The target is the polar-differentiation response regulator DivK from Planctomycetia.

Target sequence: MSHTVCCIEDCDLDFELAAEAVRQVAPRAEVLRAISCQEATPLIAEHPPALVLLDLRLPRCNGTDWLHQFSTSGKPLLPDWVVVVVFTTSTSPGDRRDALAAGAKDFVSKPMDPRLYLAAVREVVQTWLN

Starting antibody Fv, with heavy (H:) and light (L:) chains each numbered sequentially: VH: QVQLQQSDAELVKPGASVKISCKASGYTYSFKIMHWVKQKPEQGLEWIGYIYLTTGKIKYNEKFKGKATLTADKSSSTAYMQLNSLTSEDSAVYFCKMGFFAYWGQGTTLTVSS VL: DIVMTQSQKFMSTSLGNRVSVTCKASQNIRYANAWFQQKPGQSPKTLIYSATIRASGVPDRFTGSGSGTDFTLTINNVQSEDLAEYFCQQQYSTPYTFGGGTKLEIK

Co-folded model of the target and the binder:
Amino acid sequence: MSHTVCCIEDCDLDFELAAEAVRQVAPRAEVLRAISCQEATPLIAEHPPALVLLDLRLPRCNGTDWLHQFSTSGKPLLPDWVVVVVFTTSTSPGDRRDALAAGAKDFVSKPMDPRLYLAAVREVVQTWLN
Amino acid sequence: QVQLQQSDAELVKPGASVKISCKASGYTYSFKIMHWVKQKPEQGLEWIGYIYLTTGKIKYNEKFKGKATLTADKSSSTAYMQLNSLTSEDSAVYFCKMGFFAYWGQGTTLTVSS
Amino acid sequence: DIVMTQSQKFMSTSLGNRVSVTCKASQNIRYANAWFQQKPGQSPKTLIYSATIRASGVPDRFTGSGSGTDFTLTINNVQSEDLAEYFCQQQYSTPYTFGGGTKLEIK
Repeated sequence: MSHTVCCIEDCDLDFELAAEAVRQVAPRAEVLRAISCQEATPLIAEHPPALVLLDLRLPRCNGTDWLHQFSTSGKPLLPDWVVVVVFTTSTSPGDRRDALAAGAKDFVSKPMDPRLYLAAVREVVQTWLN
Repeated sequence: QVQLQQSDAELVKPGASVKISCKASGYTYSFKIMHWVKQKPEQGLEWIGYIYLTTGKIKYNEKFKGKATLTADKSSSTAYMQLNSLTSEDSAVYFCKMGFFAYWGQGTTLTVSS
Repeated sequence: DIVMTQSQKFMSTSLGNRVSVTCKASQNIRYANAWFQQKPGQSPKTLIYSATIRASGVPDRFTGSGSGTDFTLTINNVQSEDLAEYFCQQQYSTPYTFGGGTKLEIK
């Protein structure tokens, strides 16, 4: 099984913090990055990751709509073993509900404090990457 | 232990080109982003750009577009920076750096002298 | 481009003292500030990232503080090996600009 984490994240600093958190708890894991939905789709299809960290706030792409493309009945594009966790600034219960209904395994609001940000990513990786 | 090993110092003539290498060793594949920084004693530090070692994706400081060309060899974990049309203003120490938070290379001194 | 200003170019202190190096951003950069130490004849070393987080292996006498536009590196119990130049860098948006540096002399 893949030891790959894919971060769909357009902010350089947020990505670097997520990658650092992965390194701290899963140093053998490969970390990939996509900065848009257009980049993410072929990357994940070619190299299906064990874990996707998905930011809902992406330029020119709604992250929930992107996730629906992979969970629409009749055309599942991700293997069942791929875990998607939404990791976003939204605290909206509606966004949470929609993401989980679209197939995300969890919905995590990004902490504003960088120490809590690292801790949150570490917890997600430890929970879902094993 | 992660290490970044840069190529040796260069003494070159104006108008020439030079290619500086930076090889990553040890284990640090999670980031795989190589930044380049220029240091002149009286002008301080300037960020040149970065390259992803895995995909070749590049971002430049606009000031260095046309001057610097970043490339990478994924199989050897080596990044390269070519500097073109050298002038005395390009004389500096050039550093590679893995990601925002990690290690710096030892520096490569470039001297452009007529 | 975001300008990072270190208003003190030189500082002098004695062993055991506390010193503070300051850096001001020309716009709000949240916590996207890092501090680097460069000892004479050496490459820079990361001390602090994200304004407050010490890099691995950095002694706890180095602390970072601030957010928004004003950032401070504090060195407590200054040691002889702290003779260096200290640079800040914003990591908020490209180009990722550096401060001009502050040279610390230890008597």

All structures were computed, as was every gain, loss or preservation of binding; none was measured.

The first mutant carried L:Q91L, in CDR-L3, where the glutamine only grazed the target's L13. Predicted affinity decreased sharply. Leucine came no further into contact with L13, while H:F100 lost its backbone hydrogen bond to the target's E16 and H:F101 lost touch with L13. New contacts elsewhere did not compensate. The glutamine may have supported the neighbouring CDR-H3 loop, and it was retained.

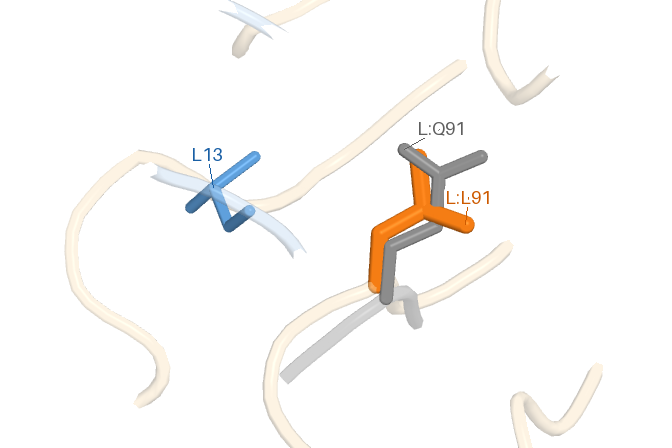
L:Q91L beside the target's L13, with the old side chain in gray, the new one in orange and target residues in blue. Throughout, dashed lines are the polar contacts of just the one model drawn; the text counts only contacts that most of the models share.

In CDR-H2, H:K57R replaced a lysine that lay against the target's I35 and formed a salt bridge with E39. The edit was predicted to improve binding, and this mutant became the working design. Arginine kept the same partners, so the contacts alone did not explain the gain. Its broad guanidinium group may have paired with the carboxylate more favorably.

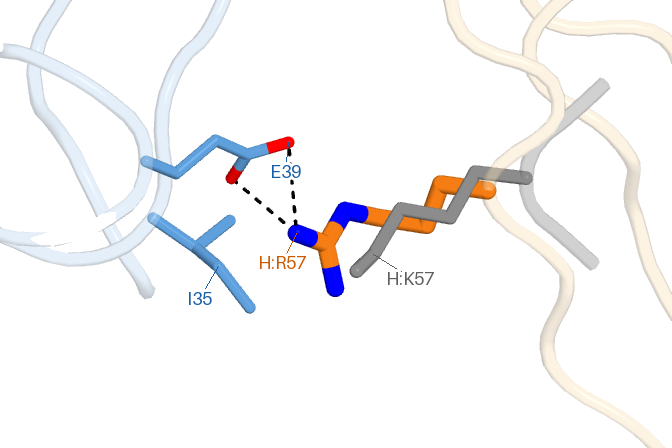
H:K57R with the target's I35 and E39.

H:S30T added a methyl group to a CDR-H1 serine that, in the working design, only brushed the target's A29 and V31. Predicted binding was essentially unchanged. Threonine rested against the target's R23 and made a main-chain hydrogen bond with V31, but these contacts apparently offered little net advantage. Serine stayed.

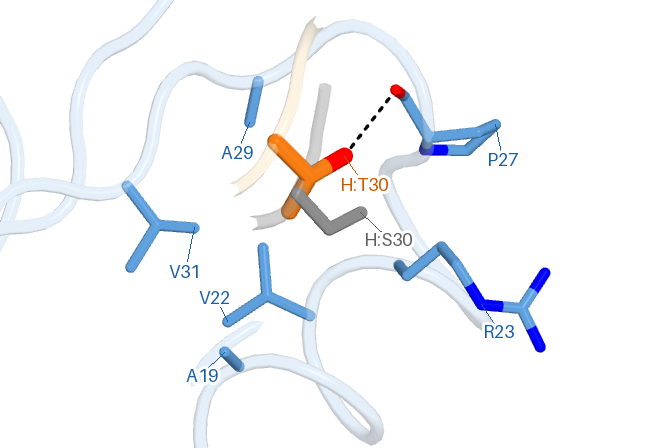
H:S30T among the target's A19, V22, R23, P27, A29 and V31.

H:F100H altered a CDR-H3 phenylalanine whose ring met the target's D12, L13 and E16 and whose backbone hydrogen-bonded to E16. It was predicted to impair binding severely and was discarded. Histidine preserved the interactions with E16 but lost those with D12 and L13, and H:Y50 and L:Y96 no longer lay as closely against D12. A polar imidazole was probably costly to bury at this site.

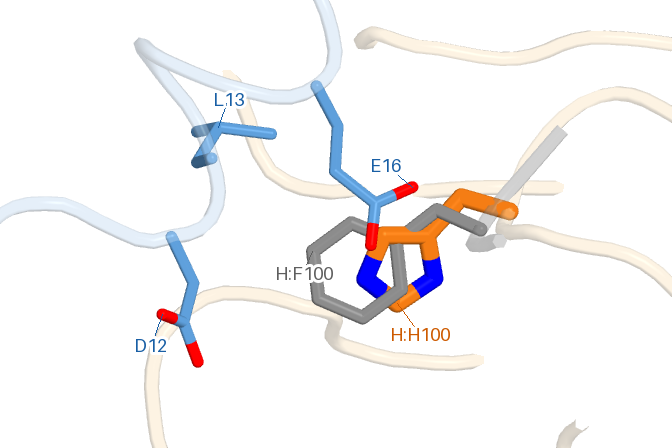
H:F100H with the target's D12, L13 and E16.

H:S30G removed the serine side chain, with its faint contact to the target's A29 and V31. Predicted affinity stayed about level, and the edit was not adopted. Glycine remained just within reach of the same residues, suggesting that the serine hydroxyl had contributed little.

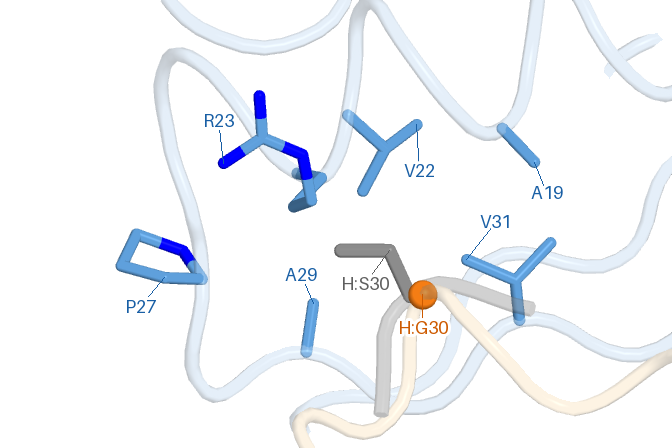
H:S30G near the target's A19, R23, A29 and V31.

The next mutant, H:F100L, put an aliphatic side chain in place of the ring that touched the target's D12, L13 and E16. Predicted binding was comparable to that of the working design, which kept its phenylalanine. Like histidine, leucine held only the contact and backbone hydrogen bond with E16. Loss of the D12 and L13 contacts therefore could not by itself explain the histidine result. The comparison suggested that hydrophobicity mattered more here than aromaticity.

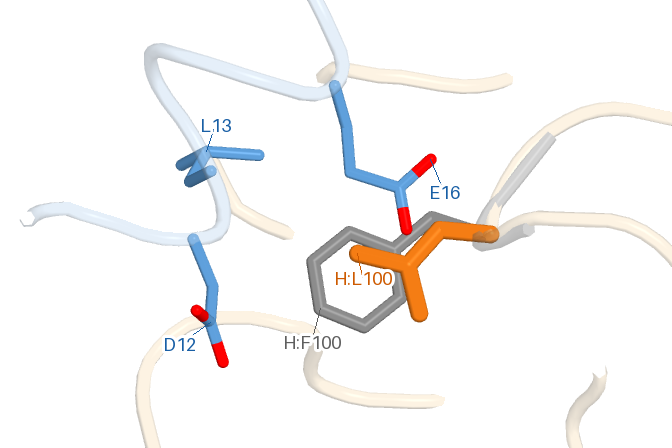
H:F100L alongside the target's D12, L13 and E16.

In CDR-L1, L:Y31W enlarged a tyrosine that covered a nonpolar patch formed by the target's L13, L17 and P114. There was no appreciable change in predicted affinity. Tryptophan covered the same patch and added a hydrogen bond to the backbone of M112, while the salt bridge between H:R57 and the target's E39 disappeared. Gain and loss may have cancelled, and the edit was set aside.

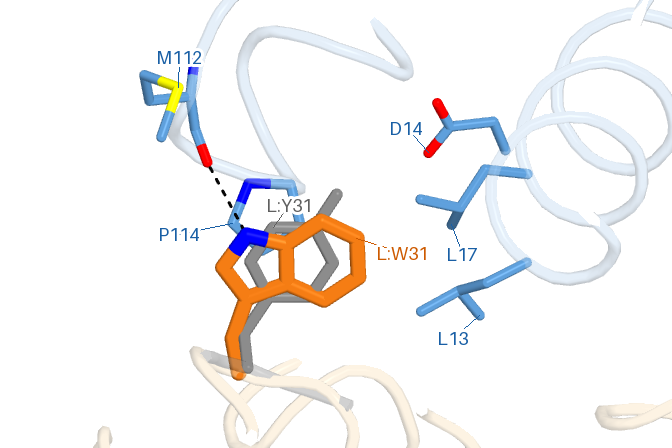
L:Y31W with the target's L13, D14, L17, M112 and P114.

L:S50H introduced a ring at a CDR-L2 serine that sat against the target's P114. Predicted binding was reduced, so serine was kept. Histidine reached L17 as well as P114, but L:Y31 lost its contacts with L13 and L17, and H:Y52 lay less closely against the target's R33. The bulkier residue seemed to crowd a neighbour that was better placed to cover the patch.

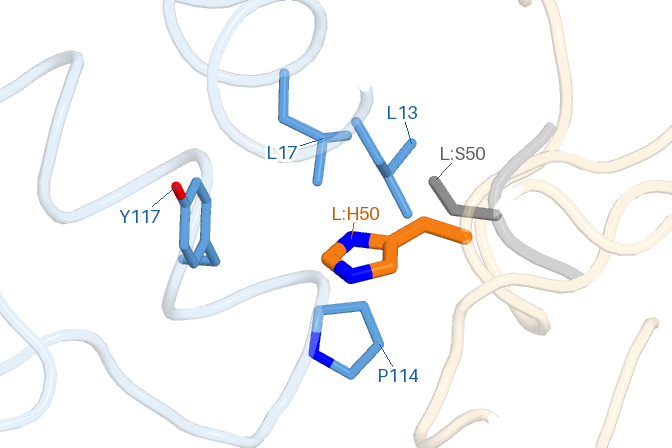
L:S50H near the target's L13, L17, P114 and Y117.

H:Y27L changed a CDR-H1 tyrosine that had no persistent contact with the target. The edit was predicted to leave binding much as it was and was not carried forward. Leucine found no steady partner either, consistent with a peripheral position. A distant hydrogen bond appeared between L:T52 and the target's R115 without evident benefit.

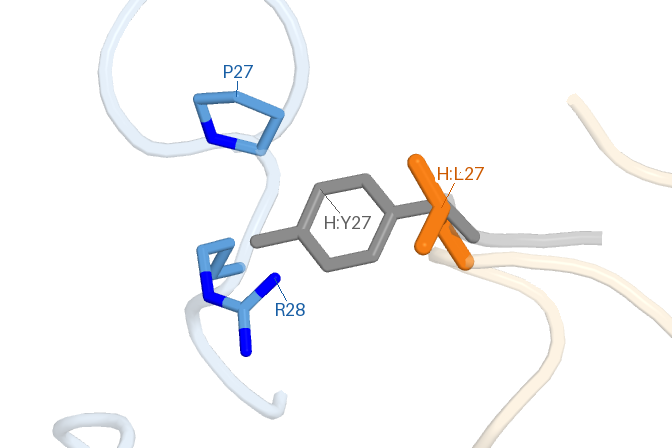
H:Y27L with the target's P27 and R28.

L:Y31F took the hydroxyl off the tyrosine lying over the target's L13, L17 and P114. Predicted affinity increased, and the edit joined H:K57R in the working design. Phenylalanine kept these contacts and also touched M112. Nearby, L:R30 gained a salt bridge to the target's D14, while L:Y49 lost contact with L17. A wholly nonpolar ring probably suited the patch because it had no polar group to strip of water, although the salt bridge may also have helped.

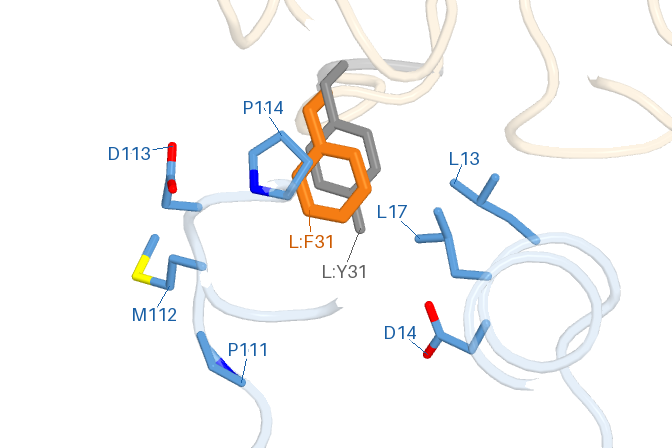
L:Y31F with target residues including L13, D14, L17, M112 and P114.

L:F31L then exchanged that ring, in contact with the target's L13, L17, M112 and P114, for a smaller branched side chain. This was predicted to impair binding, and phenylalanine remained. Leucine reached only P114, and the bridge from L:R30 to D14 was lost. In contrast to H:F100, this position appeared to need the breadth of an aromatic ring as well as hydrophobicity.

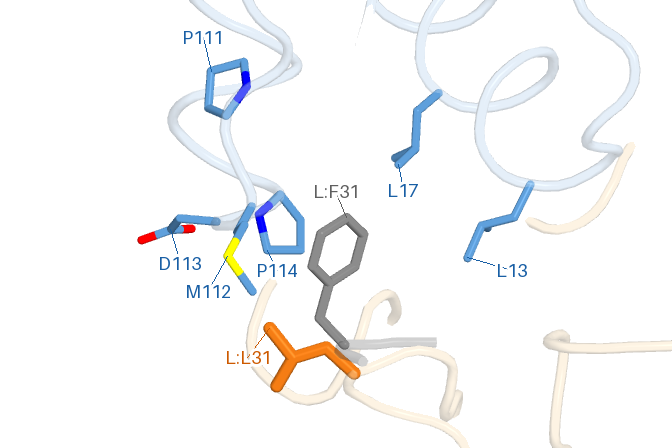
L:F31L with target residues including L13, L17, M112 and P114.

H:S30N returned to the CDR-H1 serine, which in the current working design touched the target's E30 and hydrogen-bonded to the backbone of V31. Predicted binding was effectively the same, and serine was again retained. Asparagine bonded to the backbone of A19 instead. With threonine and glycine also tolerated, this position seemed to have interchangeable partners and to depend on none.

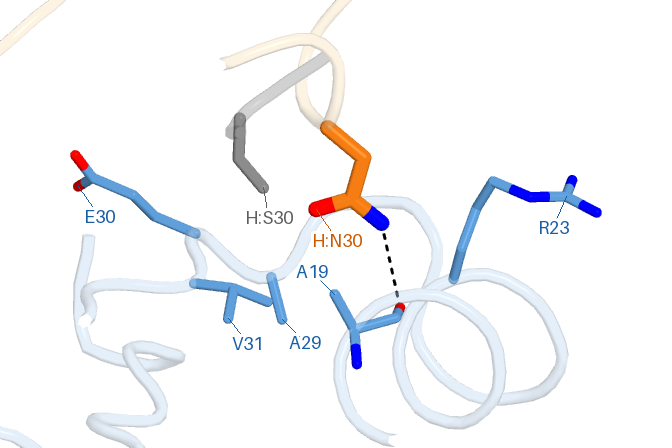
H:S30N with the target's A19, R23, A29, E30 and V31.

H:F101V shortened the CDR-H3 phenylalanine that lay across the target's L13, E16 and L17. A large decrease in predicted affinity followed, and the mutant was dropped. Valine lost that footing and only skimmed E20, while the adjacent H:F100 lost contact with D12. L:Y49 regained L17, to little avail. The short, β-branched side chain was probably unable to fill the space against this helical surface.

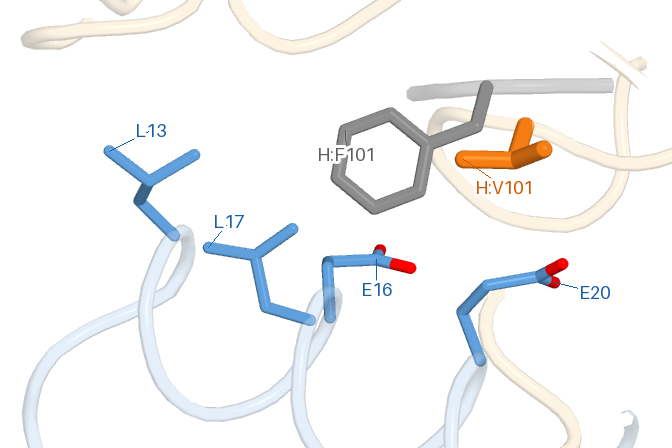
H:F101V with the target's L13, E16, L17 and E20.

H:F31N placed a small amide in CDR-H1, where the phenylalanine touched only the target's A19. Predicted binding was improved, and the edit entered the working design. Asparagine hydrogen-bonded to the target's E16. H:K32 gained a salt bridge with E30, H:Y52 moved its hydrogen bond to the backbone of R33, and the bridge from L:R30 to D14 lapsed. A hydrogen-bond donor likely suited this acidic neighbourhood better than a large ring with little to rest on, though the surrounding rearrangements may have contributed.

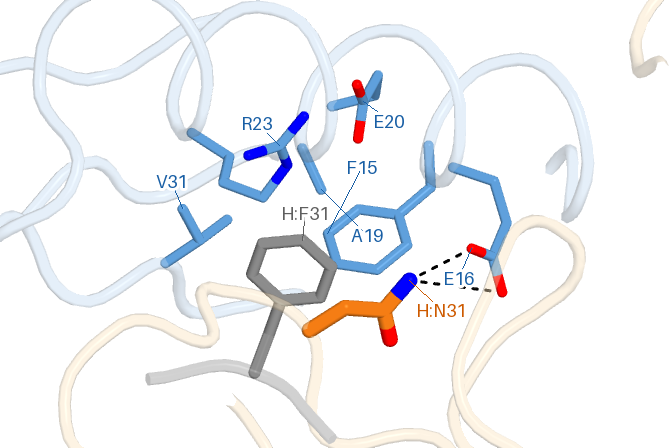
H:F31N among the target's F15, E16, A19, E20, R23 and V31.

The best design overall thus carried H:K57R+H:F31N+L:Y31F. Its interface was modelled with confidence, and its predicted binding was greatly improved over that of the starting antibody.

Final sequences: VH: QVQLQQSDAELVKPGASVKISCKASGYTYSNKIMHWVKQKPEQGLEWIGYIYLTTGRIKYNEKFKGKATLTADKSSSTAYMQLNSLTSEDSAVYFCKMGFFAYWGQGTTLTVSS VL: DIVMTQSQKFMSTSLGNRVSVTCKASQNIRFANAWFQQKPGQSPKTLIYSATIRASGVPDRFTGSGSGTDFTLTINNVQSEDLAEYFCQQQYSTPYTFGGGTKLEIK

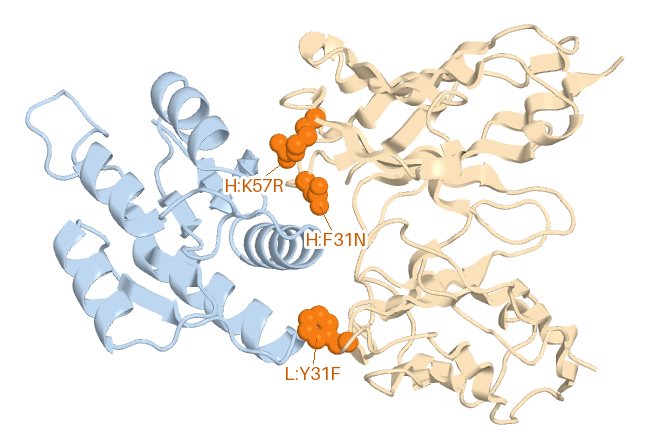
The final complex, with the target in pale blue, the binder in pale orange and the side chains that differ from the start as orange spheres.

Taken together, the predictions favor nonpolar cover for the target's L13, L17 and P114, supplied by phenylalanines at H:101 and L:31, with a hydrophobic residue, phenylalanine or leucine, at H:100. Around this core they favor polar partners for acidic residues: asparagine at H:31 for E16 and arginine at H:57 for E39. The target's D12 was engaged by H:Y50, H:K59 and L:Y96 in both the starting and final models, although those positions were never varied. H:27 and H:30 appear permissive. The predictions argue against shrinking H:F101 or L:F31, putting histidine at H:100, adding bulk at L:S50, or trading L:Q91 for leucine, even though that glutamine scarcely meets the target.